The starting design was a 119-residue nanobody (VHH) directed at an IPT/TIG domain-containing protein from Herpetosiphon. All structures and outcomes described here came from computation, and none was measured.

Target sequence: MSRYWLAISLILTIGLPTTNTAAFTQPIIAFEQGNCPPGETEVIIWPTLQTISSTTPHAGDPIVIQGSGGFIQCSGGLYNESARSFVVTLDAQPIGQLGCYANYCQTTLTIPLTTSSGVHLIATEGGSQMSIIVQPQRATQGIQFLPMLIQGAIE

Starting nanobody: QVQLVESGGGLVQPGGSLRLSCAASGFTLSLYLNYWVRQAPGKGPEWLSHMLPDGSNKKYTDSVKGRFTISRDNAKNTLYLQMNSLKPDDTAVYYCVADDLADPGGRYWGQGTQVTVSS

A model of the two together, with the target as the first chain:
């Protein structure tokens, strides 16, 4: 009982603001729908993917994607002061979210270990896309000896 | 271990200057939205300034605009707040924050540094 309580208390104390900070009840920047003034029409300016940290990642690698857009254009003016989130896909399968704020978008994603070698397509809502060439996951060489030993025994 | 550590607070006379530092470890500060918040005794937190991960779109609340300057040194993984023309109303605990645009729950806070402005 005592060891588990101490461990839980230490984790909570380390992971959260201490008692010398009041509990912050109001978000500082929050995701919200920016609404146009009454009587104005809204058009979503979908995100555009612009840069990627590697176009040839290995399966399992992290990648950073940056872009722009991801805001509302009102008929009376531009509105881009709200944070928004957009789905990111790899070959049409969701793998994460793209965060956009103030005409700046970014995400860090991990290429799934199950991704086959070769050409794959990263896309986000609104149709922007990038091609990557996925390389095999790292550290696969140690397994090569096992198939050769099994094959030799069958003969 | 993920950590933000503020420093550079202290006692200063009105009209003086301080430079706050916020050193990040365990993660790359320039992959996050960075901002400063302060909290005076008995008041709620007040957002002061922020910048985007690429260092652009620096913004300030009206009460500090023209007096405070946010900046970041990516090589040192450190955020700064240059505070000039300090007033007694600037007395507060100052916190730095790193916030993940793609994951709103991915927010990190420092433990704060005290700034006291008095004669």

Residues are numbered sequentially along each chain, not by an antibody scheme, and belong to the binder unless marked as the target's. At the start, CDR2 lay over two target tyrosines, Y101 and Y104, through H50, L52, P53 and D54, while K59 formed a salt bridge with target E81. L31 in CDR1 rested on target V64 and made a backbone hydrogen bond to target Q106. In CDR3, L101 met target G99 and Y104, A102 met target T107, and R107 hydrogen-bonded to the backbone of target I29. Framework W109 covered target F24 and I28.

Trial 1 made P104L in CDR3, and predicted affinity rose over that of the starting design. The proline had no steady target contact, and the leucine only grazed target A83, which hardly explains the gain. The pose shifted, so removing proline's backbone constraint may have let the loop settle differently. This design became the running best.

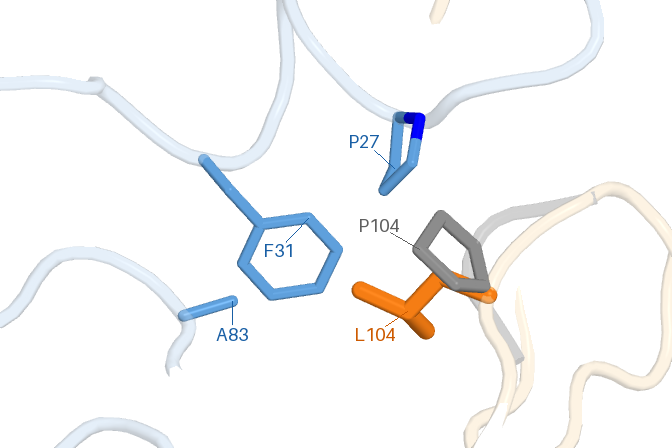
P104L with target P27, F31 and A83, showing the old side chain in gray, the new in orange and target residues in blue. Here and below, any dashes link polar atoms that lie close in one sampled model; some don't hold up in repeat predictions, and the text doesn't count them.

In trial 2, Y35R/P53M was predicted to bind far worse than the running best. Y35 in CDR1 had lain against target P27 and F31, and P53 against target Y104 and Q106, but the variant could not be placed with confidence. A charge on a nonpolar patch or the loss of a rigid CDR2 residue could each have been responsible.

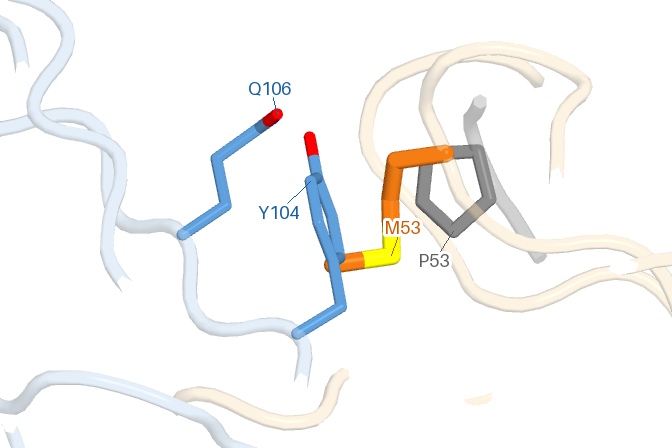
P53M with target Y104 and Q106.

Trial 3 tested K59M, which was predicted to be very harmful. No reliable pose remained. Methionine has roughly lysine's shape without its charge, which points to the salt bridge with target E81 as the important loss.

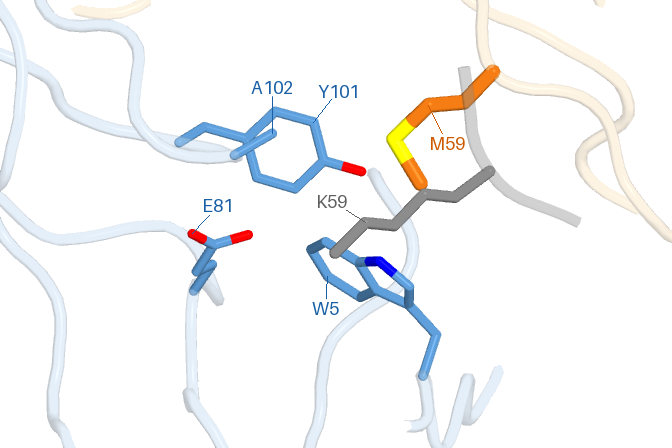
K59M with target W5, E81, Y101 and A102.

With L52F in trial 4, predicted affinity fell steeply. The leucine had nestled against target Y101 and Y104, whereas the variant had no convincing binding mode. Aromatic rings often pair well, but this space was probably too tight for phenylalanine.

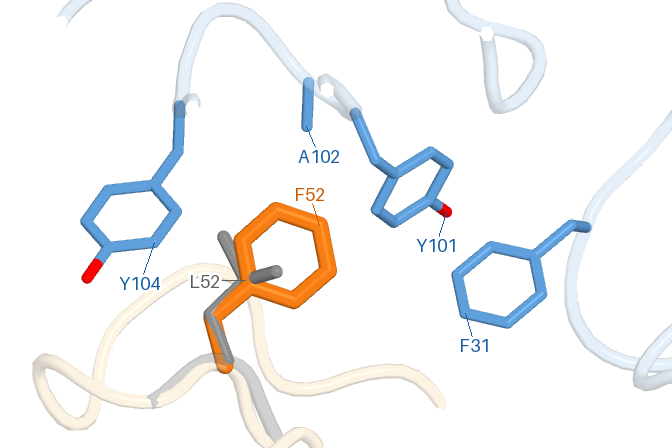
L52F, laid onto the earlier pose, with target F31, Y101, A102 and Y104.

K59Y, in trial 5, was far inferior by the score and left the pose uncertain. Tyrosine can donate a hydrogen bond, but it is bulky and neutral, and apparently could not replace lysine's charge pairing with target E81.

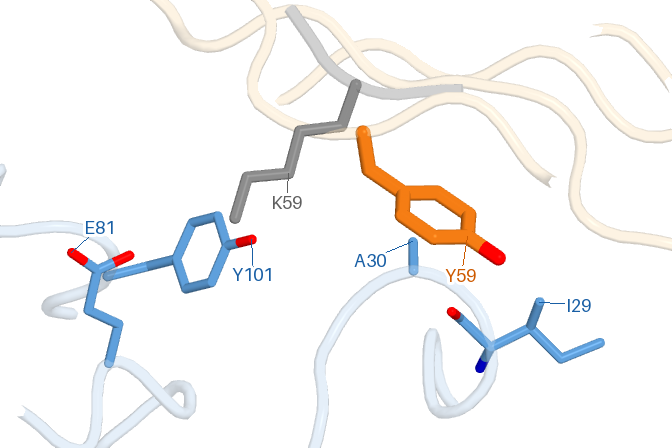
K59Y, laid onto the earlier pose, with target I29, A30, E81 and Y101.

Trial 6 combined L31E/Y35P/L52I and was predicted to bind much worse, with no dependable pose. It put a charge where L31 had met target V64, removed the ring that covered target P27 and F31, and altered the branching beside the target tyrosines. Proline may also have distorted the binder's strand, but no change was isolated.

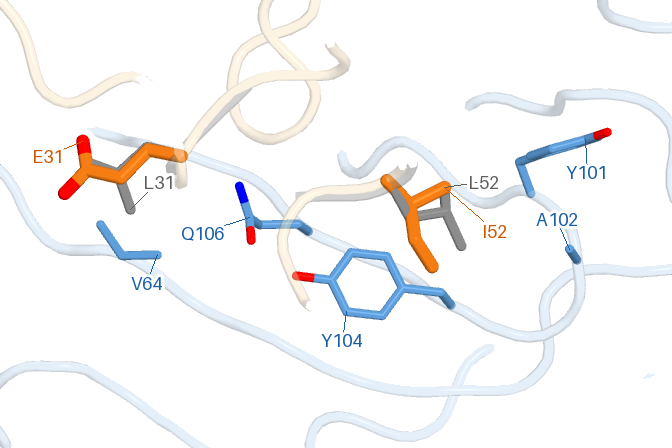
L52I and L31E, laid onto the earlier pose, with target V64, Y101, A102, Y104 and Q106.

In trial 7, D54E/L101N/A102Y was predicted to be strongly harmful. D54 and L101 had both leaned on target Y104, and A102 had skimmed the target surface around Q97, G99 and T107. The variant was not confidently docked, perhaps because asparagine gave up a nonpolar contact or tyrosine crowded the space left for alanine.

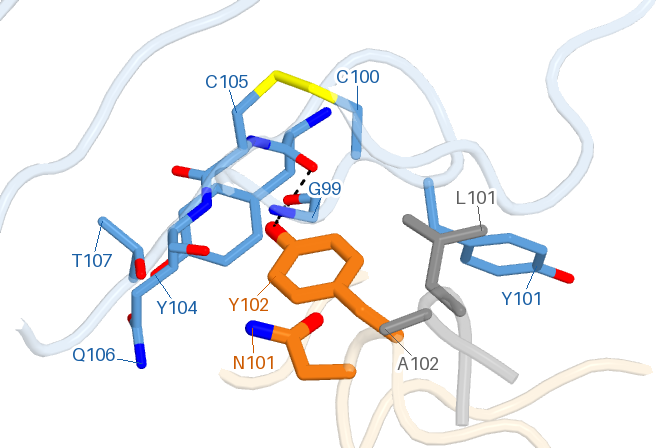
A102Y and L101N with target G99, C100, Y101, Y104, C105, Q106 and T107.

Trial 8 introduced L101F/G106S, and predicted affinity dropped sharply. L101 had fitted against target G99 and Y104, while G106 only brushed target T21. With no trustworthy new pose, either an oversized ring or lost flexibility in CDR3 remained a plausible cause.

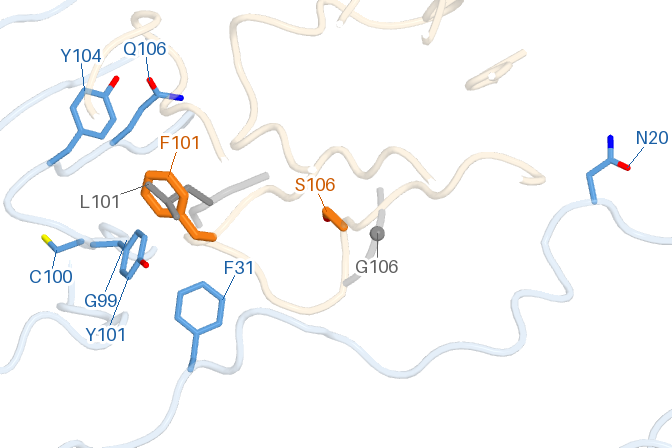
L101F and G106S with target N20, F31, G99, C100, Y101, Y104 and Q106.

For L31F/D54K in trial 9, the predicted binding was much worse and the placement unresolved. The changes enlarged the side chain on target V64 and reversed the charge beside target Y104, and their effects could not be separated.

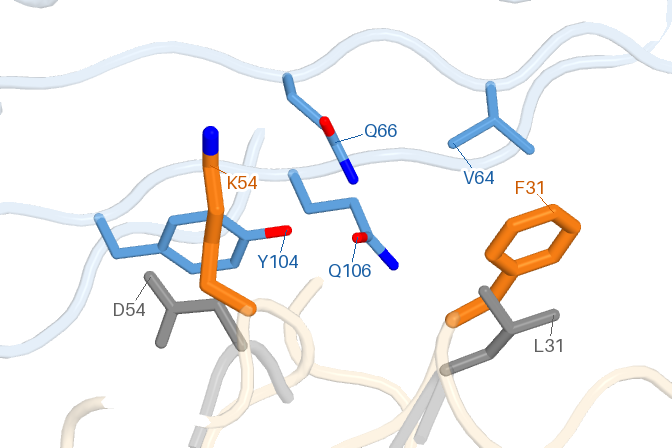
L31F and D54K with target V64, Q66, Y104 and Q106.

Trial 10, L33G/N57R/K59N, was greatly inferior by the score and gave no secure pose. L33 had rested on target F31, and N57 had lightly touched target Y101 and A102. Losing the K59 salt bridge may have been enough, given trials 3 and 5, and the nearby new arginine did not rescue the design.

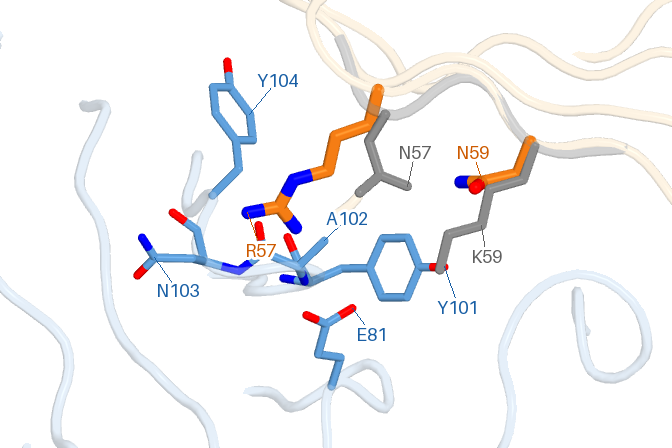
N57R and K59N, laid onto the earlier pose, with target E81, Y101, A102, N103 and Y104.

In trial 11, L31F/L33P/H50F was predicted to be severely harmful, and no clear pose emerged. L33 and H50 had both contacted target F31, with H50 also against target Y101 and L31 on target V64. Added bulk or a proline-distorted CDR1 could have spoiled this fit.

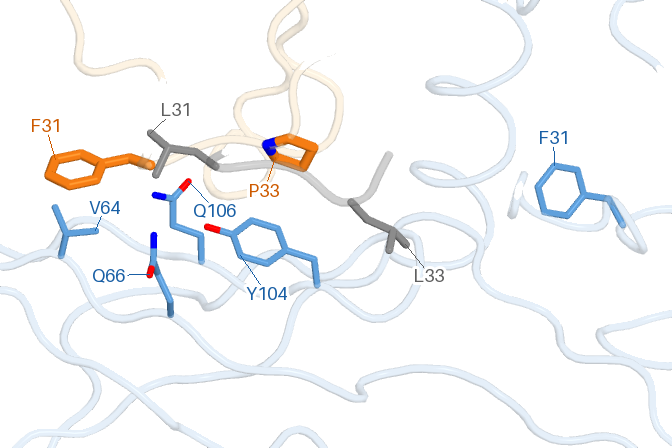
L31F and L33P with target F31, V64, Q66, Y104 and Q106.

Trial 12 made L31Y/Y35L, which was predicted to bind worse. In a shifted pose, the new tyrosine kept both the contact with target V64 and the backbone hydrogen bond to target Q106, so position 31 could accommodate a ring. L35, however, lost the hold that Y35 had on target P27 and F31, making it the likelier, though unproven, cause.

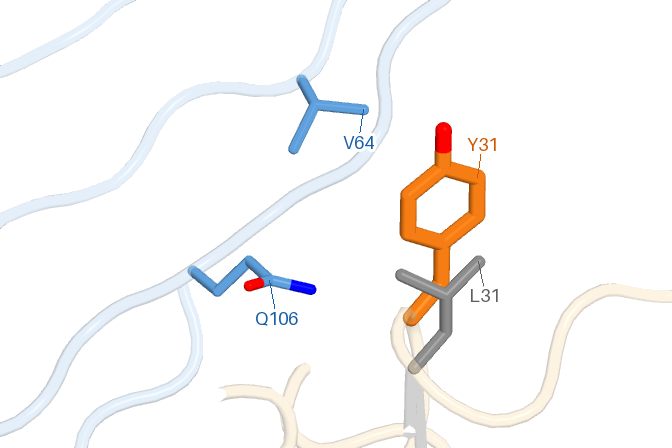
L31Y with target V64 and Q106.

With P53M/K59E in trial 13, predicted affinity fell a long way and the pose became unreliable. Glutamate replaced the attraction to target E81 with a probable repulsion. The proline against target Y104 and Q106 was also lost, but its share was again unclear.

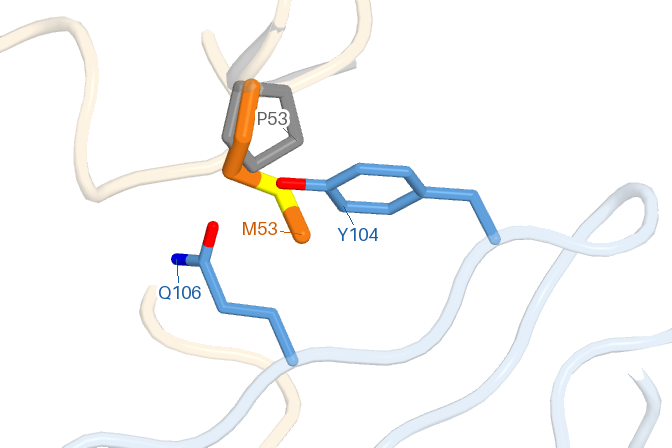
P53M, laid onto the earlier pose, with target Y104 and Q106.

Y35K/L101G, in trial 14, was predicted to be highly harmful, leaving no credible pose. It removed the ring on target P27 and F31 and the leucine on target G99 and Y104, probably weakening two nonpolar patches at once.

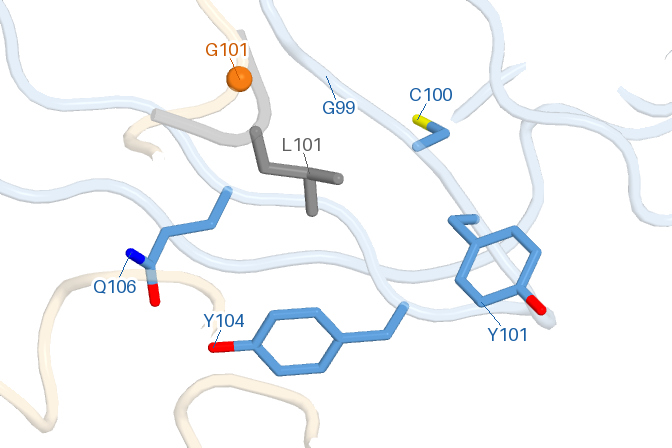
L101G, laid onto the earlier pose, with target G99, C100, Y101, Y104 and Q106.

Trial 15 tested L31V/L101F/L104T and was far inferior by the score. It shortened the residues that had met target V64 and grazed target A83, and again put a ring where L101 had met target G99 and Y104. The complex was not confidently modelled, as with every replacement of L101, although none of those was made alone.

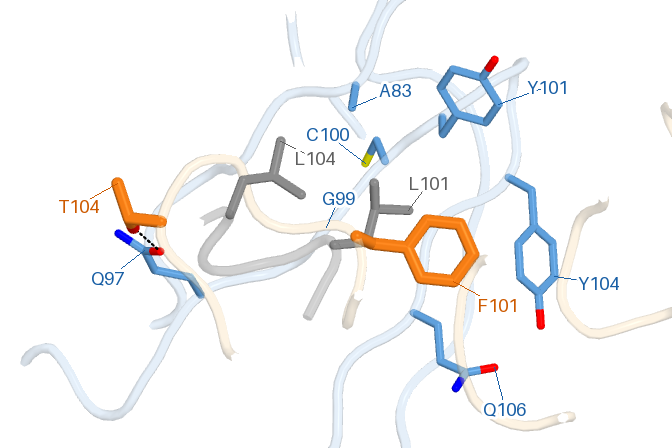
L101F and L104T with target A83, Q97, G99, C100, Y101, Y104 and Q106.

In trial 16, L33I/D54N was predicted to be helpful. N54 stayed against target Y104 as the aspartate had, now without a charge, while I33 lost the leucine's contact with target F31. The pose shifted, bringing H50 onto target I29, L101 onto target C100 and L104 onto target A30. The gain may have come from this broader packing, and could not be assigned to either change. Both were carried into the new running best.

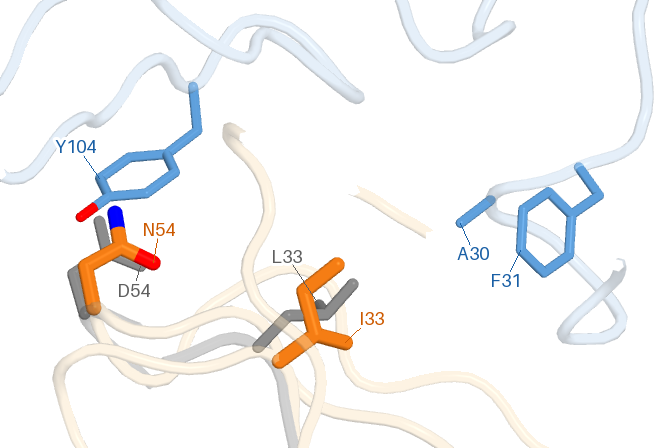
D54N and L33I with target A30, F31 and Y104.

Trial 17 added L52I/N57Y/D103N, and predicted affinity rose. I52 preserved the leucine's contacts with target Y101 and Y104. N57 had rested on target A102, whereas Y57 also covered target Y101 and hydrogen-bonded to target E81. D103 had lacked a steady partner, but N103 hydrogen-bonded to target Q97. As the pose moved, H50 gained a hydrogen bond to target Y101 and W47 left target P27. The new polar contacts and added ring plausibly explain the gain, though none was isolated. All three changes were kept.

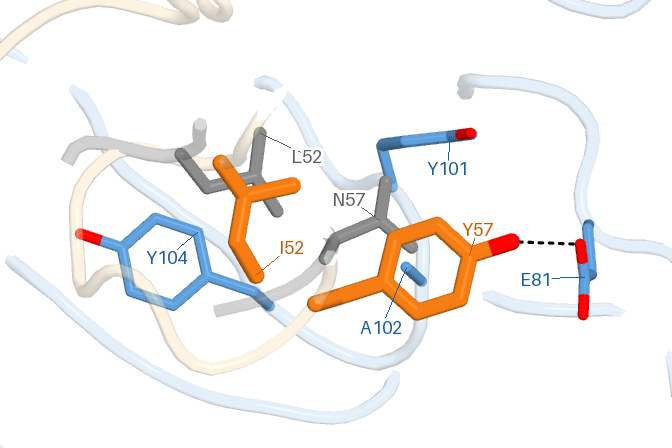
L52I and N57Y with target E81, Y101, A102 and Y104.

The best design overall was that of trial 17, carrying L33I/L52I/D54N/N57Y/D103N/P104L. It had a confidently modelled interface and was predicted to bind far better than the start.

Final nanobody: QVQLVESGGGLVQPGGSLRLSCAASGFTLSLYINYWVRQAPGKGPEWLSHMIPNGSYKKYTDSVKGRFTISRDNAKNTLYLQMNSLKPDDTAVYYCVADDLANLGGRYWGQGTQVTVSS

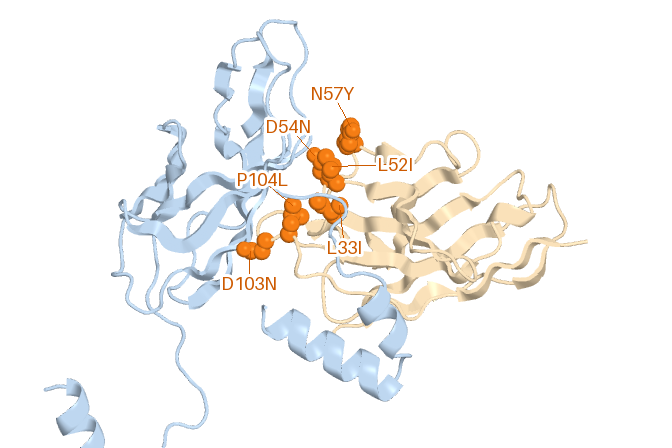
The final complex, with the target pale blue, the binder pale orange and side chains that differ from the start as orange spheres.

For this target, the predictions favored close packing around its Y101 and Y104, supplied by H50, an aliphatic residue at 52, P53, N54, Y57 and L101. They also favored nonpolar cover for the target loop from F24 to F31, provided by I33, Y35, L104 and framework P45, W47 and W109, with R107 hydrogen-bonding to its backbone. At the edges, L31 suited target V64, a small A102 suited target T107, and neutral hydrogen-bonding groups at 57 and 103 suited target E81 and Q97. Lysine was favored at 59, although its salt bridge was not among the final model's steady contacts.

The clearest things to avoid, each predicted to be very harmful alone, were removing the charge at 59 and placing phenylalanine at 52. Replacing L31, Y35, P53 or L101 was also disfavored, but only in combination with other changes, so those preferences were less certain.